Student: What surface does this antibody Fv cover on its target, the UPF0102 protein J5692_05175 from Bacteroidales?

The target sequence is: MDATGKRGEDAAALWLESRGHSILSRNWRGGRVELDIVSIDPEGIHFVEVKSRTAPVMADPAVNVNYAKQQHLVAAARKWLKGNPAFGDHEIFFDIITVIFDHKETHINYYRQAFIPTYA

The starting heavy-chain and light-chain sequences are: VH: QVQLQQSGPGLVKPSQTLSLTCTVAGGSGSPRRYYDSWIRQPAGKGLEWIGRIYNDGIINYNPSLKSRVTISVDTSKNQFSLRLSSVTAEDTAVYYCARLEVSRRGLLGWTEVWGKGTTVTVSS VL: AIRMTQSPSSLSASVGDRVTITCQASQDINNWRNWYQQKPGKAPKLLIYVTKYLQTGVPSRFSGSGFGTDFTFTISSLQPEDIATYYCQQNGEYTTTFGQGTKLEIK

Predicted starting complex, target first:
């Protein structure tokens, strides 16, 4: 992960904490799968993808998650939950945070529940 | 409310195996998620985690003790136990058992209770 | 192995003071912290779990925050009964580790 990606994850984690989340994991790897941020708030566990960029940008980062990426994130979440049994009964959410660094400012957008897994 | 009753000998000779048992009583029935832990504290020193066992059977041990430690459960007696082999004077400490119960969805209602501790002296 | 360093290792404060204890990991271990209070001769008592949640019955003057390597525990207004040693605990998928403790006294 490059320096911009690390700055973005740090900013996202701080933002989540300021909004009532507790960070459970960052940059977690479970074999071939990985998770940027795992957090928890009163509603449940959030598997958060962080997308960061440096201004100028033509448009906001795309927040749609294609099916292949959704499958990878769900597989990673299952592995994380197996390794963290205390959290097995929580609701789970798949979120996106976008971080745009713009000169002296950092712009953060949070997209709670960017997708719902479709093979329930 | 869960209560933990510790039992086991307070004096153990060097090279022998330390064996302690913690009996779980009370509580609100069968919590869906919990784990049981062993922790020790030498006199005047800090806490050292020994290991934990989740109710689904997953066990984790302190790597510095892993070669000598076994944690086990007897569900018919509501007990979990610690065995620590090949003890030396450096294993002299107060030994605690603890249970953390995750009683509800979300983050409200986690509770952890501790036993009173068993002072174990390793001496010839 | 990950080292957990609490700061300060001891402190004295007056009733009513705001007290802050920090817990720093030797590397970014990316997990949460529990905080414990231990009074002399007693077993430790969990105060805060998953970084900031109070166990039932714990007074609201206790709080916690943080992520990454730096976590804080705060008593907003110190009371005489808060004399104790305080421990942070990191919680990982495979292991957990306690900090070395912070002894708090009332002056």
């Amino acid at each position: 992960m490059d320096a911009t990606g690390k700055r973005g994850e740090d900013a996202a984690a701080l933002w989540l904490e300021s909004r009532g989340h507790s960070i459970l994991s960052r940059n977690w790897r479970g074999g071939r799968v990985e998770l940027d941020i795992v957090s928890i708030d009163p509603e449940g566990i959030h598997f958060v993808e962080v997308k960061s960029r440096t201004a100028p940008v033509m448009a906001d980062p795309a927040v749609n998650v294609n099916y292949a990426k959704q499958q990878h994130l769900v597989a990673a979440a299952r592995k994380w939950l197996k390794g963290n049994p205390a959290f097995g009964d929580h609701e789970i959410f798949f979120d996106i945070i976008t971080v745009i660094f713009d000169h002296k400012e950092t712009h953060i957008n949070y997209y709670r529940q960017a997708f719902i897994p479709t093979y329930a | 409310q869960v209560q933990l009753q510790q039992s086991g000998p307070g004096l153990v000779k060097p090279s022998q195996t330390l064996s302690l048992t913690c009996t779980v009583a009370g509580g609100s029935g069968s919590p869906r998620r919990y784990y049981d832990s062993w922790i020790r504290q030498p006199a005047g020193k800090g806490l050292e985690w020994i290991g934990r066992i989740y109710n689904d059977g997953i066990i984790n041990y302190n790597p510095s003790l892993k070669s000598r430690v076994t944690i086990s459960v007897d569900t018919s007696k509501n007990q979990f136990s610690l065995r620590l082999s090949s003890v030396t004077a450096e294993d002299t400490a107060v030994y605690y058992c603890a249970r953390l119960e995750v009683s509800r969805r979300g983050l409200l209602g986690w509770t952890e209770v501790w036993g009173k501790g068993t002072t174990v002296t390793v001496s010839s | 192995a990950i080292r957990m360093t609490q700061s300060p290792s001891s402190l004295s404060a007056s009733v009513g003071d705001r007290v802050t204890i920090t817990c720093q990991a030797s590397q970014d271990i990316n997990n949460w912290r529990n905080w414990y209070q231990q009074k002399p001769g007693k077993a430790p008592k969990l105060l805060i779990y998953v970084t900031k949640y109070l166990q039932t019955g714990v007074p609201s003057r206790f709080s916690g925050s943080g992520f990454g390597t730096d976590f804080t525990f705060t008593i907003s207004s110190l009371q005489p009964e808060d004399i104790a040693t305080y421990y942070c605990q990191q919680n990982g998928e495979y292991t957990t580790t306690f900090g070395q403790g912070t002894k708090l006294e009332i002056k």

Tutor: It covers a helix carrying A13, L14 and E17, the turn at G20 and H21, strands bearing S22 to W28 and I40, and a stretch from K82 to H90 that is mostly loop. All structures and outcomes here are computed predictions, and none comes from an assay. Numbering is sequential along each chain, and residues without a chain label are the target's. Each round is compared with the incumbent, the best design so far.

Student: The first round combines light-chain K52H and E93W. The lysine hydrogen-bonds to the G20 and H21 backbone, while the glutamate hydrogen-bonds to W28 and rests against G83. How does it fare?

Tutor: It ranks far lower, with no reliable placement on the target. Histidine may be too short and tryptophan too bulky, but the pair cannot be separated.

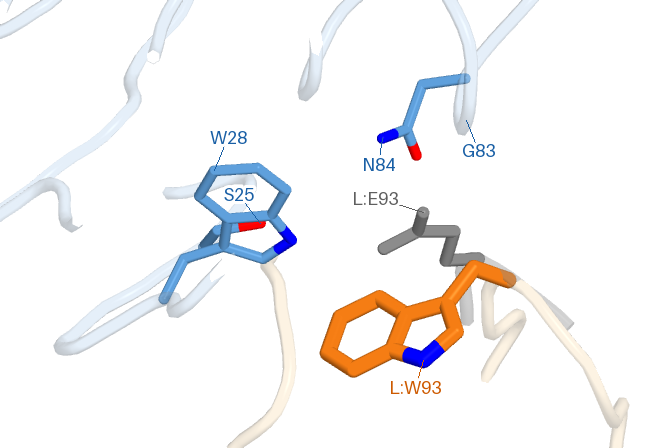
Light-chain E93W is overlaid on the earlier pose near W28 and G83, with the old side chain gray, the new one orange and target residues blue. Dashes in these pictures mark polar contacts in a single prediction; the description keeps to bonds found in a majority of the models.

Student: What about heavy-chain L107I with light-chain Y53M? The leucine lies against I40, and the tyrosine only grazes the area around S22 and P42.

Tutor: The ranking is about level, so the incumbent stays. Isoleucine touches I40, D41 and P42 and makes a backbone hydrogen bond with D41, while methionine finds no lasting contact. Light-chain F67 loses E17 and I23, so gains and losses may cancel.

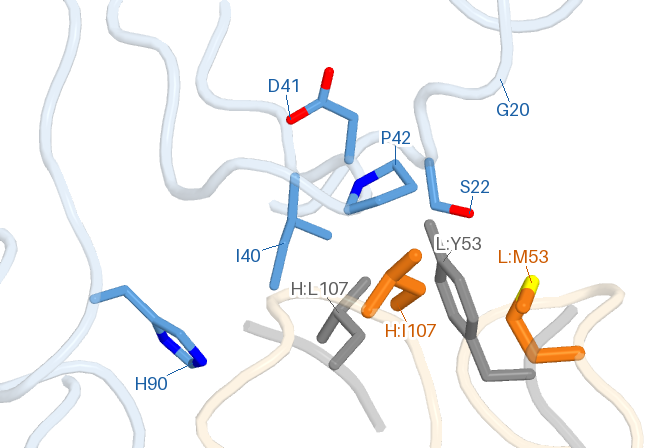
Heavy-chain L107I and light-chain Y53M are shown with S22, I40, D41 and P42.

Student: Next come heavy-chain R33Y and light-chain N31R. The arginine forms a salt bridge with D89, lies against G88 and hydrogen-bonds to the P85 backbone. The asparagine brushes I23 and L24.

Tutor: This pair ranks far lower and yields no trustworthy pose. Tyrosine cannot supply a positive charge for D89, a plausible cause, though the light-chain change may contribute.

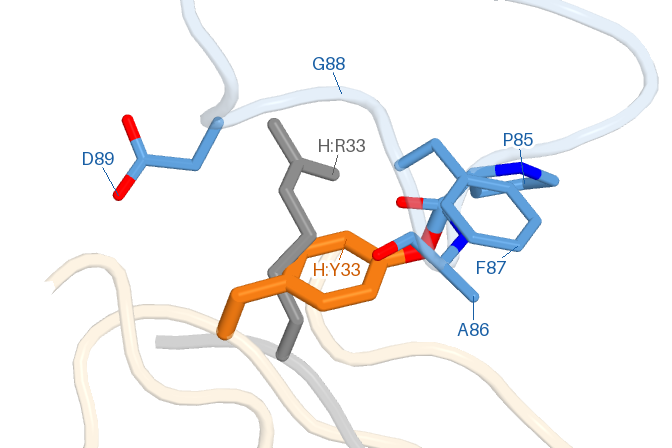
Heavy-chain R33Y is shown with target residues P85 through D89.

Student: And heavy-chain Y54I with light-chain N30D, where the tyrosine sits on P85 and the asparagine on R26?

Tutor: Far lower than the incumbent. Isoleucine still meets P85, but aspartate lies against W28 instead of pairing with R26. Light-chain W32 loses L24 and light-chain F67 loses I23, so weaker nonpolar packing may be the cost, whichever change causes it.

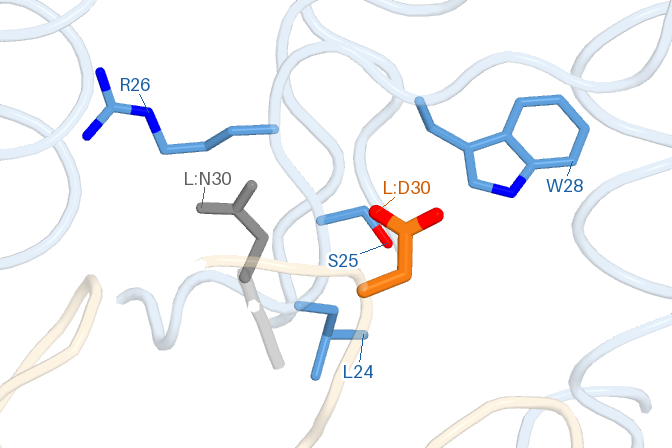
Light-chain N30D is shown near R26 and W28, with the old binder overlaid on the new pose.

Student: What does light-chain E93F do alone, replacing the glutamate that meets W28 and G83?

Tutor: The design ranks far lower, without a dependable pose. Phenylalanine cannot make the hydrogen bond to W28. Together with the tryptophan variant, this suggests the site suits a flexible polar side chain better than a large ring.

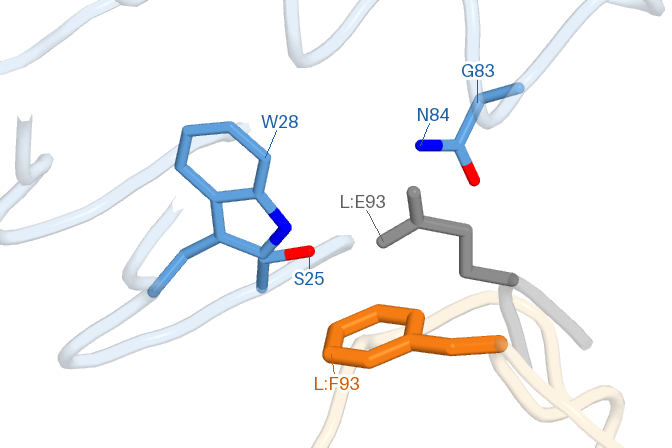
Light-chain E93F is overlaid on the earlier pose beside W28, G83 and N84.

Student: Suppose heavy-chain R33Y comes with light-chain Y53Q, replacing the arginine at D89 and the tyrosine that skims S22.

Tutor: That also ranks far lower, and its placement is uncertain. Suspicion falls on the change shared with the earlier pair, heavy-chain R33Y, although neither round isolates it.

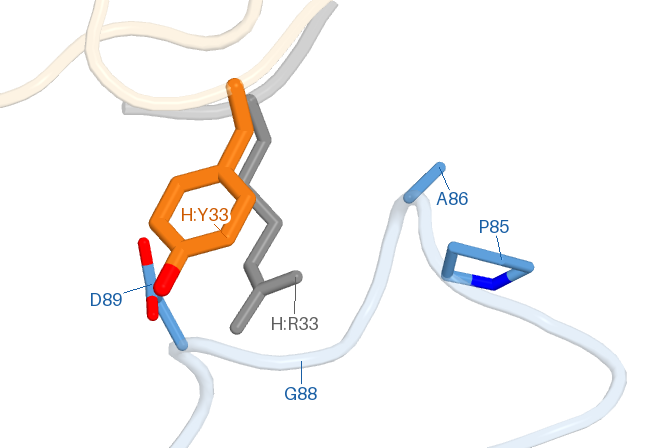
Heavy-chain R33Y is overlaid on the earlier pose near P85, G88 and D89.

Student: How about heavy-chain R32H with L107I? This arginine, in CDR-H1, also forms a salt bridge with D89, and the CDR-H3 leucine touches I40.

Tutor: The pair ranks higher, and both changes enter the incumbent. Histidine hydrogen-bonds to D89 and isoleucine keeps I40, while light-chain K52 loses its bond to H21. Perhaps heavy-chain R33 supplies enough charge for D89 already. The contacts do not clearly explain the gain, and neither change can take sole credit.

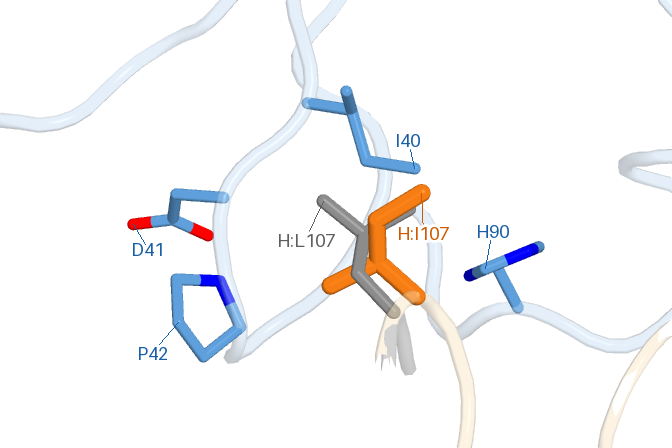
Heavy-chain L107I is shown beside I40, D41, P42 and H90.

Student: Now light-chain Y53R, at the tyrosine with only glancing contacts around G20, S22 and I40 to P42?

Tutor: It ranks far lower. Arginine merely brushes S22. Light-chain K52 gains a salt bridge with E17 but loses its bond to G20, and light-chain V50 loses its bond to S22. The added charge may unsettle how CDR-L2 sits.

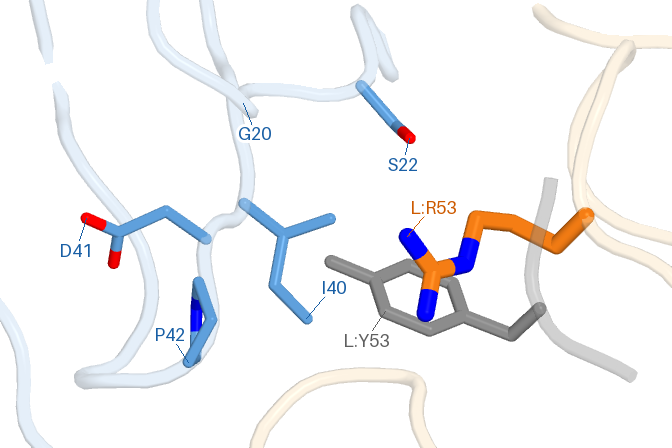
Light-chain Y53R is shown with G20, S22, I40, D41 and P42.

Student: What follows from heavy-chain R33G and Y54R, replacing the arginine that spans P85 to D89 and the tyrosine on P85?

Tutor: A far lower rank, with no credible pose. Both original side chains hold the same target loop, so replacing them together probably removes too much support.

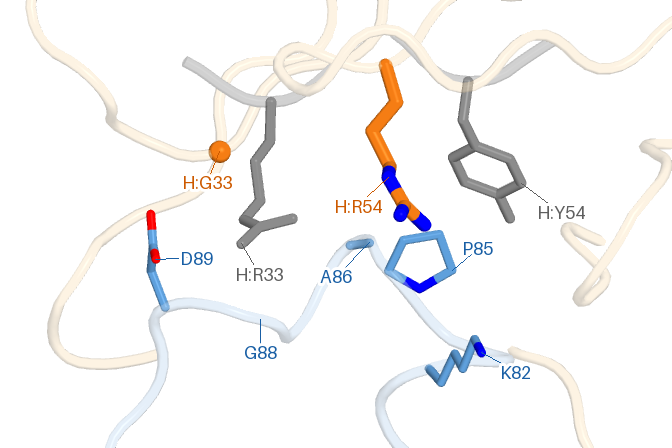
Heavy-chain R33G and Y54R are shown with K82, P85, A86, G88 and D89.

Student: Take heavy-chain W110I. In the incumbent, that CDR-H3 tryptophan lies against F87.

Tutor: The variant ranks far lower and cannot be placed with confidence. Isoleucine is also nonpolar, but it probably lacks the broad face needed to cover F87 or support the antibody's own loop.

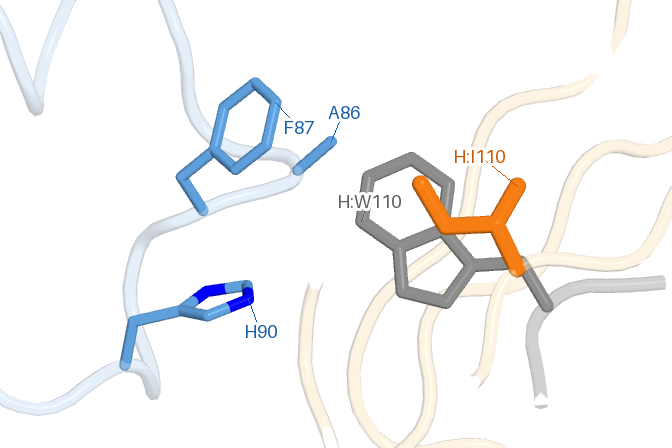
Heavy-chain W110I is shown near A86, F87 and H90.

Student: What about heavy-chain R33N alone, at the arginine linking D89 and the P85 backbone?

Tutor: It comes out far lower. Asparagine hydrogen-bonds to the backbone of P85 and A86, but the contacts with G88 and D89 are gone. Backbone bonds apparently cannot replace arginine's reach and charge.

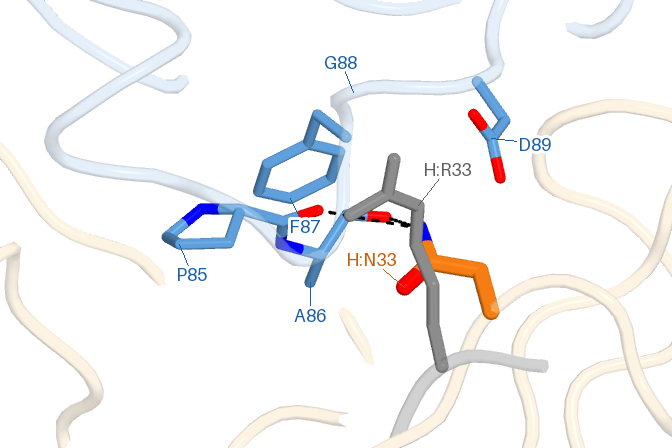
Heavy-chain R33N is shown alongside P85, A86 and D89.

Student: Then light-chain D28E, at a CDR-L1 aspartate that scarcely reaches K6?

Tutor: Though the charge is preserved, it ranks far lower. Glutamate makes no stable contact and the pose shifts: light-chain N30 leaves R26, light-chain W32 leaves L24 and heavy-chain V102 leaves A86. The contacts do not explain why one extra methylene does so much.

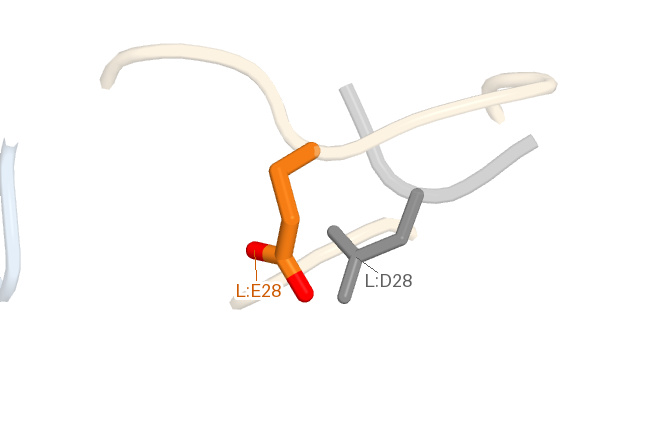
Light-chain D28E is shown with the old binder overlaid on the new pose and no target residue close enough to draw.

Student: And heavy-chain R33L, putting a nonpolar residue where arginine meets P85, G88 and D89?

Tutor: The rank is far lower. Leucine rests on A86 but makes neither the salt bridge nor the backbone hydrogen bond. Extra packing by heavy-chain Y54 and I58 evidently does not compensate.

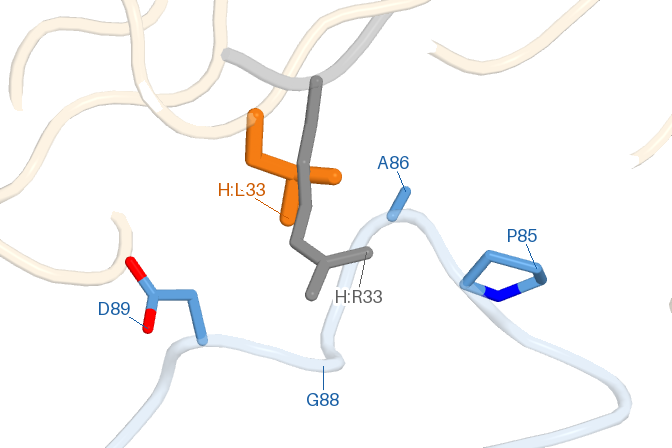
Heavy-chain R33L is shown with P85, A86, G88 and D89.

Student: What happens with light-chain K52R? The incumbent's lysine hydrogen-bonds to the G20 backbone.

Tutor: This ranks higher and becomes the incumbent, keeping the earlier heavy-chain changes. Arginine forms a salt bridge with E17, lies against G20 and hydrogen-bonds to S22 and the backbone of E17 and H21. Light-chain V50 also picks up F87. The broad guanidinium group can donate hydrogen bonds in several directions, which likely suits this turn better than lysine's single amine.

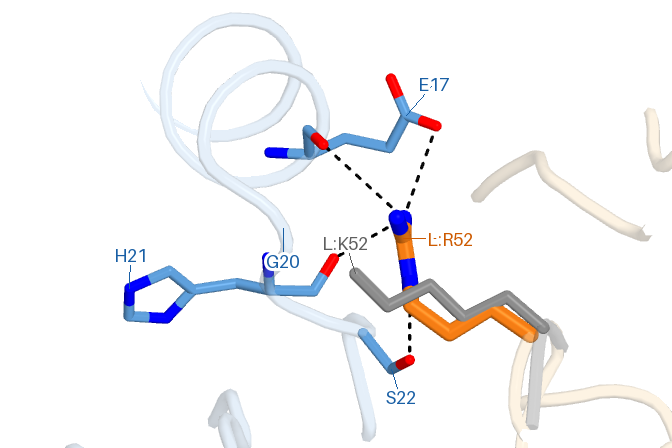
Light-chain K52R is shown with E17, G20, H21 and S22.

Student: Next are light-chain N31D and R52P. The asparagine grazes I23 and L24, and the arginine engages E17 through S22.

Tutor: Together they rank far lower. The aspartate's backbone hydrogen-bonds with L24, but proline hardly reaches S22. Losing the arginine's network is a likely cause, though proline's rigidity or the new negative charge could also matter.

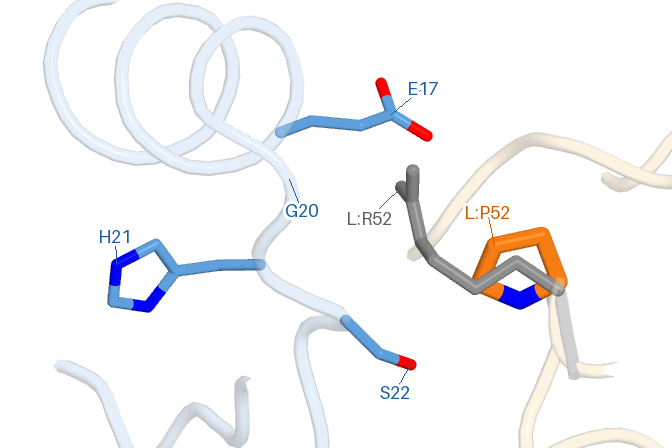
Light-chain R52P is shown near E17, G20, H21 and S22.

Student: How do light-chain W32S and R52T fare? The tryptophan contacts L24 and F87, and the arginine holds E17 and the turn.

Tutor: They rank far lower, and no convincing pose emerges. Small side chains probably give up both the nonpolar cover and the salt bridge, in shares this round cannot apportion.

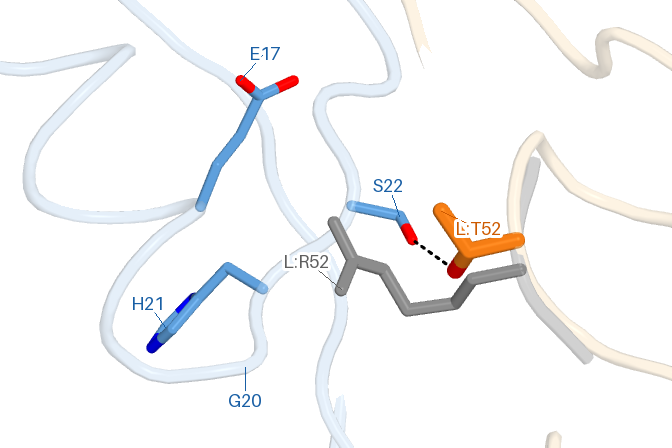
Light-chain R52T is shown beside E17, G20, H21 and S22.

Student: And heavy-chain R33G by itself, removing the side chain that meets P85, G88 and D89?

Tutor: It ranks far lower. Glycine has no persistent contact, and heavy-chain V102 loses A86. Heavy-chain R105 forms a salt bridge with D89 instead, without rescuing the design. That suggests the charge must come from the right place, along with the bond to P85.

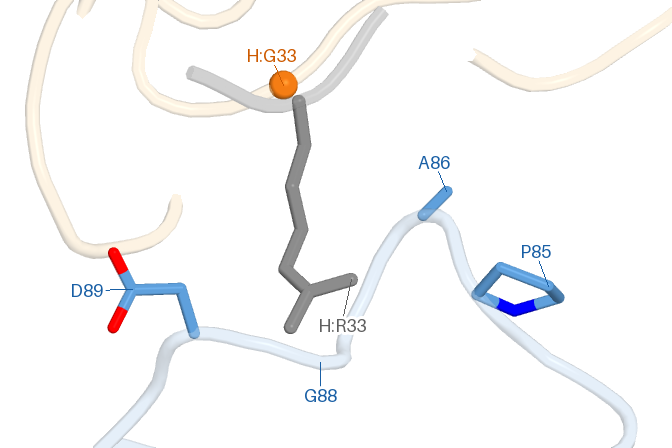
Heavy-chain R33G is shown with P85, A86, G88 and D89.

Student: Which design is best overall?

Tutor: The one carrying heavy-chain R32H and L107I plus light-chain K52R. It ranks far higher than the start, and its interface is predicted with confidence.

Its sequences are: VH: QVQLQQSGPGLVKPSQTLSLTCTVAGGSGSPHRYYDSWIRQPAGKGLEWIGRIYNDGIINYNPSLKSRVTISVDTSKNQFSLRLSSVTAEDTAVYYCARLEVSRRGILGWTEVWGKGTTVTVSS VL: AIRMTQSPSSLSASVGDRVTITCQASQDINNWRNWYQQKPGKAPKLLIYVTRYLQTGVPSRFSGSGFGTDFTFTISSLQPEDIATYYCQQNGEYTTTFGQGTKLEIK

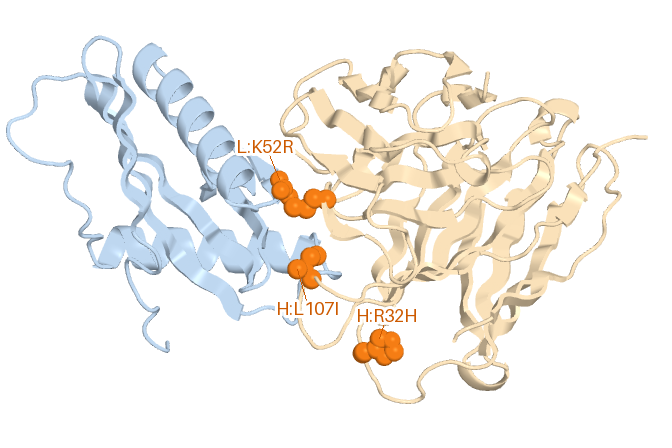
The final complex is shown with the target pale blue, the binder pale orange and the side chains that differ from the start as orange spheres.

Student: So what does this target want from a binder?

Tutor: The predictions favor an arginine on each side of a nonpolar center. Heavy-chain R33 pairs with D89 and bonds to the P85 backbone, while light-chain R52 pairs with E17 and bonds to the neighboring turn. Between them, heavy-chain W110 and light-chain W32 and V50 cover F87, with light-chain W32 also on L24.

Around these, heavy-chain Y54, V102 and I107 offer nonpolar surfaces to P85, A86 and I40. Light-chain F67, a framework residue never changed here, lies on the helix, and light-chain E93 provides a polar partner for W28. Heavy-chain H32 accompanies a gain but is not a steady contact in the final model.

The predictions disfavor replacing heavy-chain R33, shrinking heavy-chain W110, or putting an aromatic ring at light-chain 93. Short residues at light-chain 52 also rank far lower, though only ever alongside another change. Even peripheral positions need care, since light-chain Y53R and D28E both rank far lower while disturbing contacts elsewhere.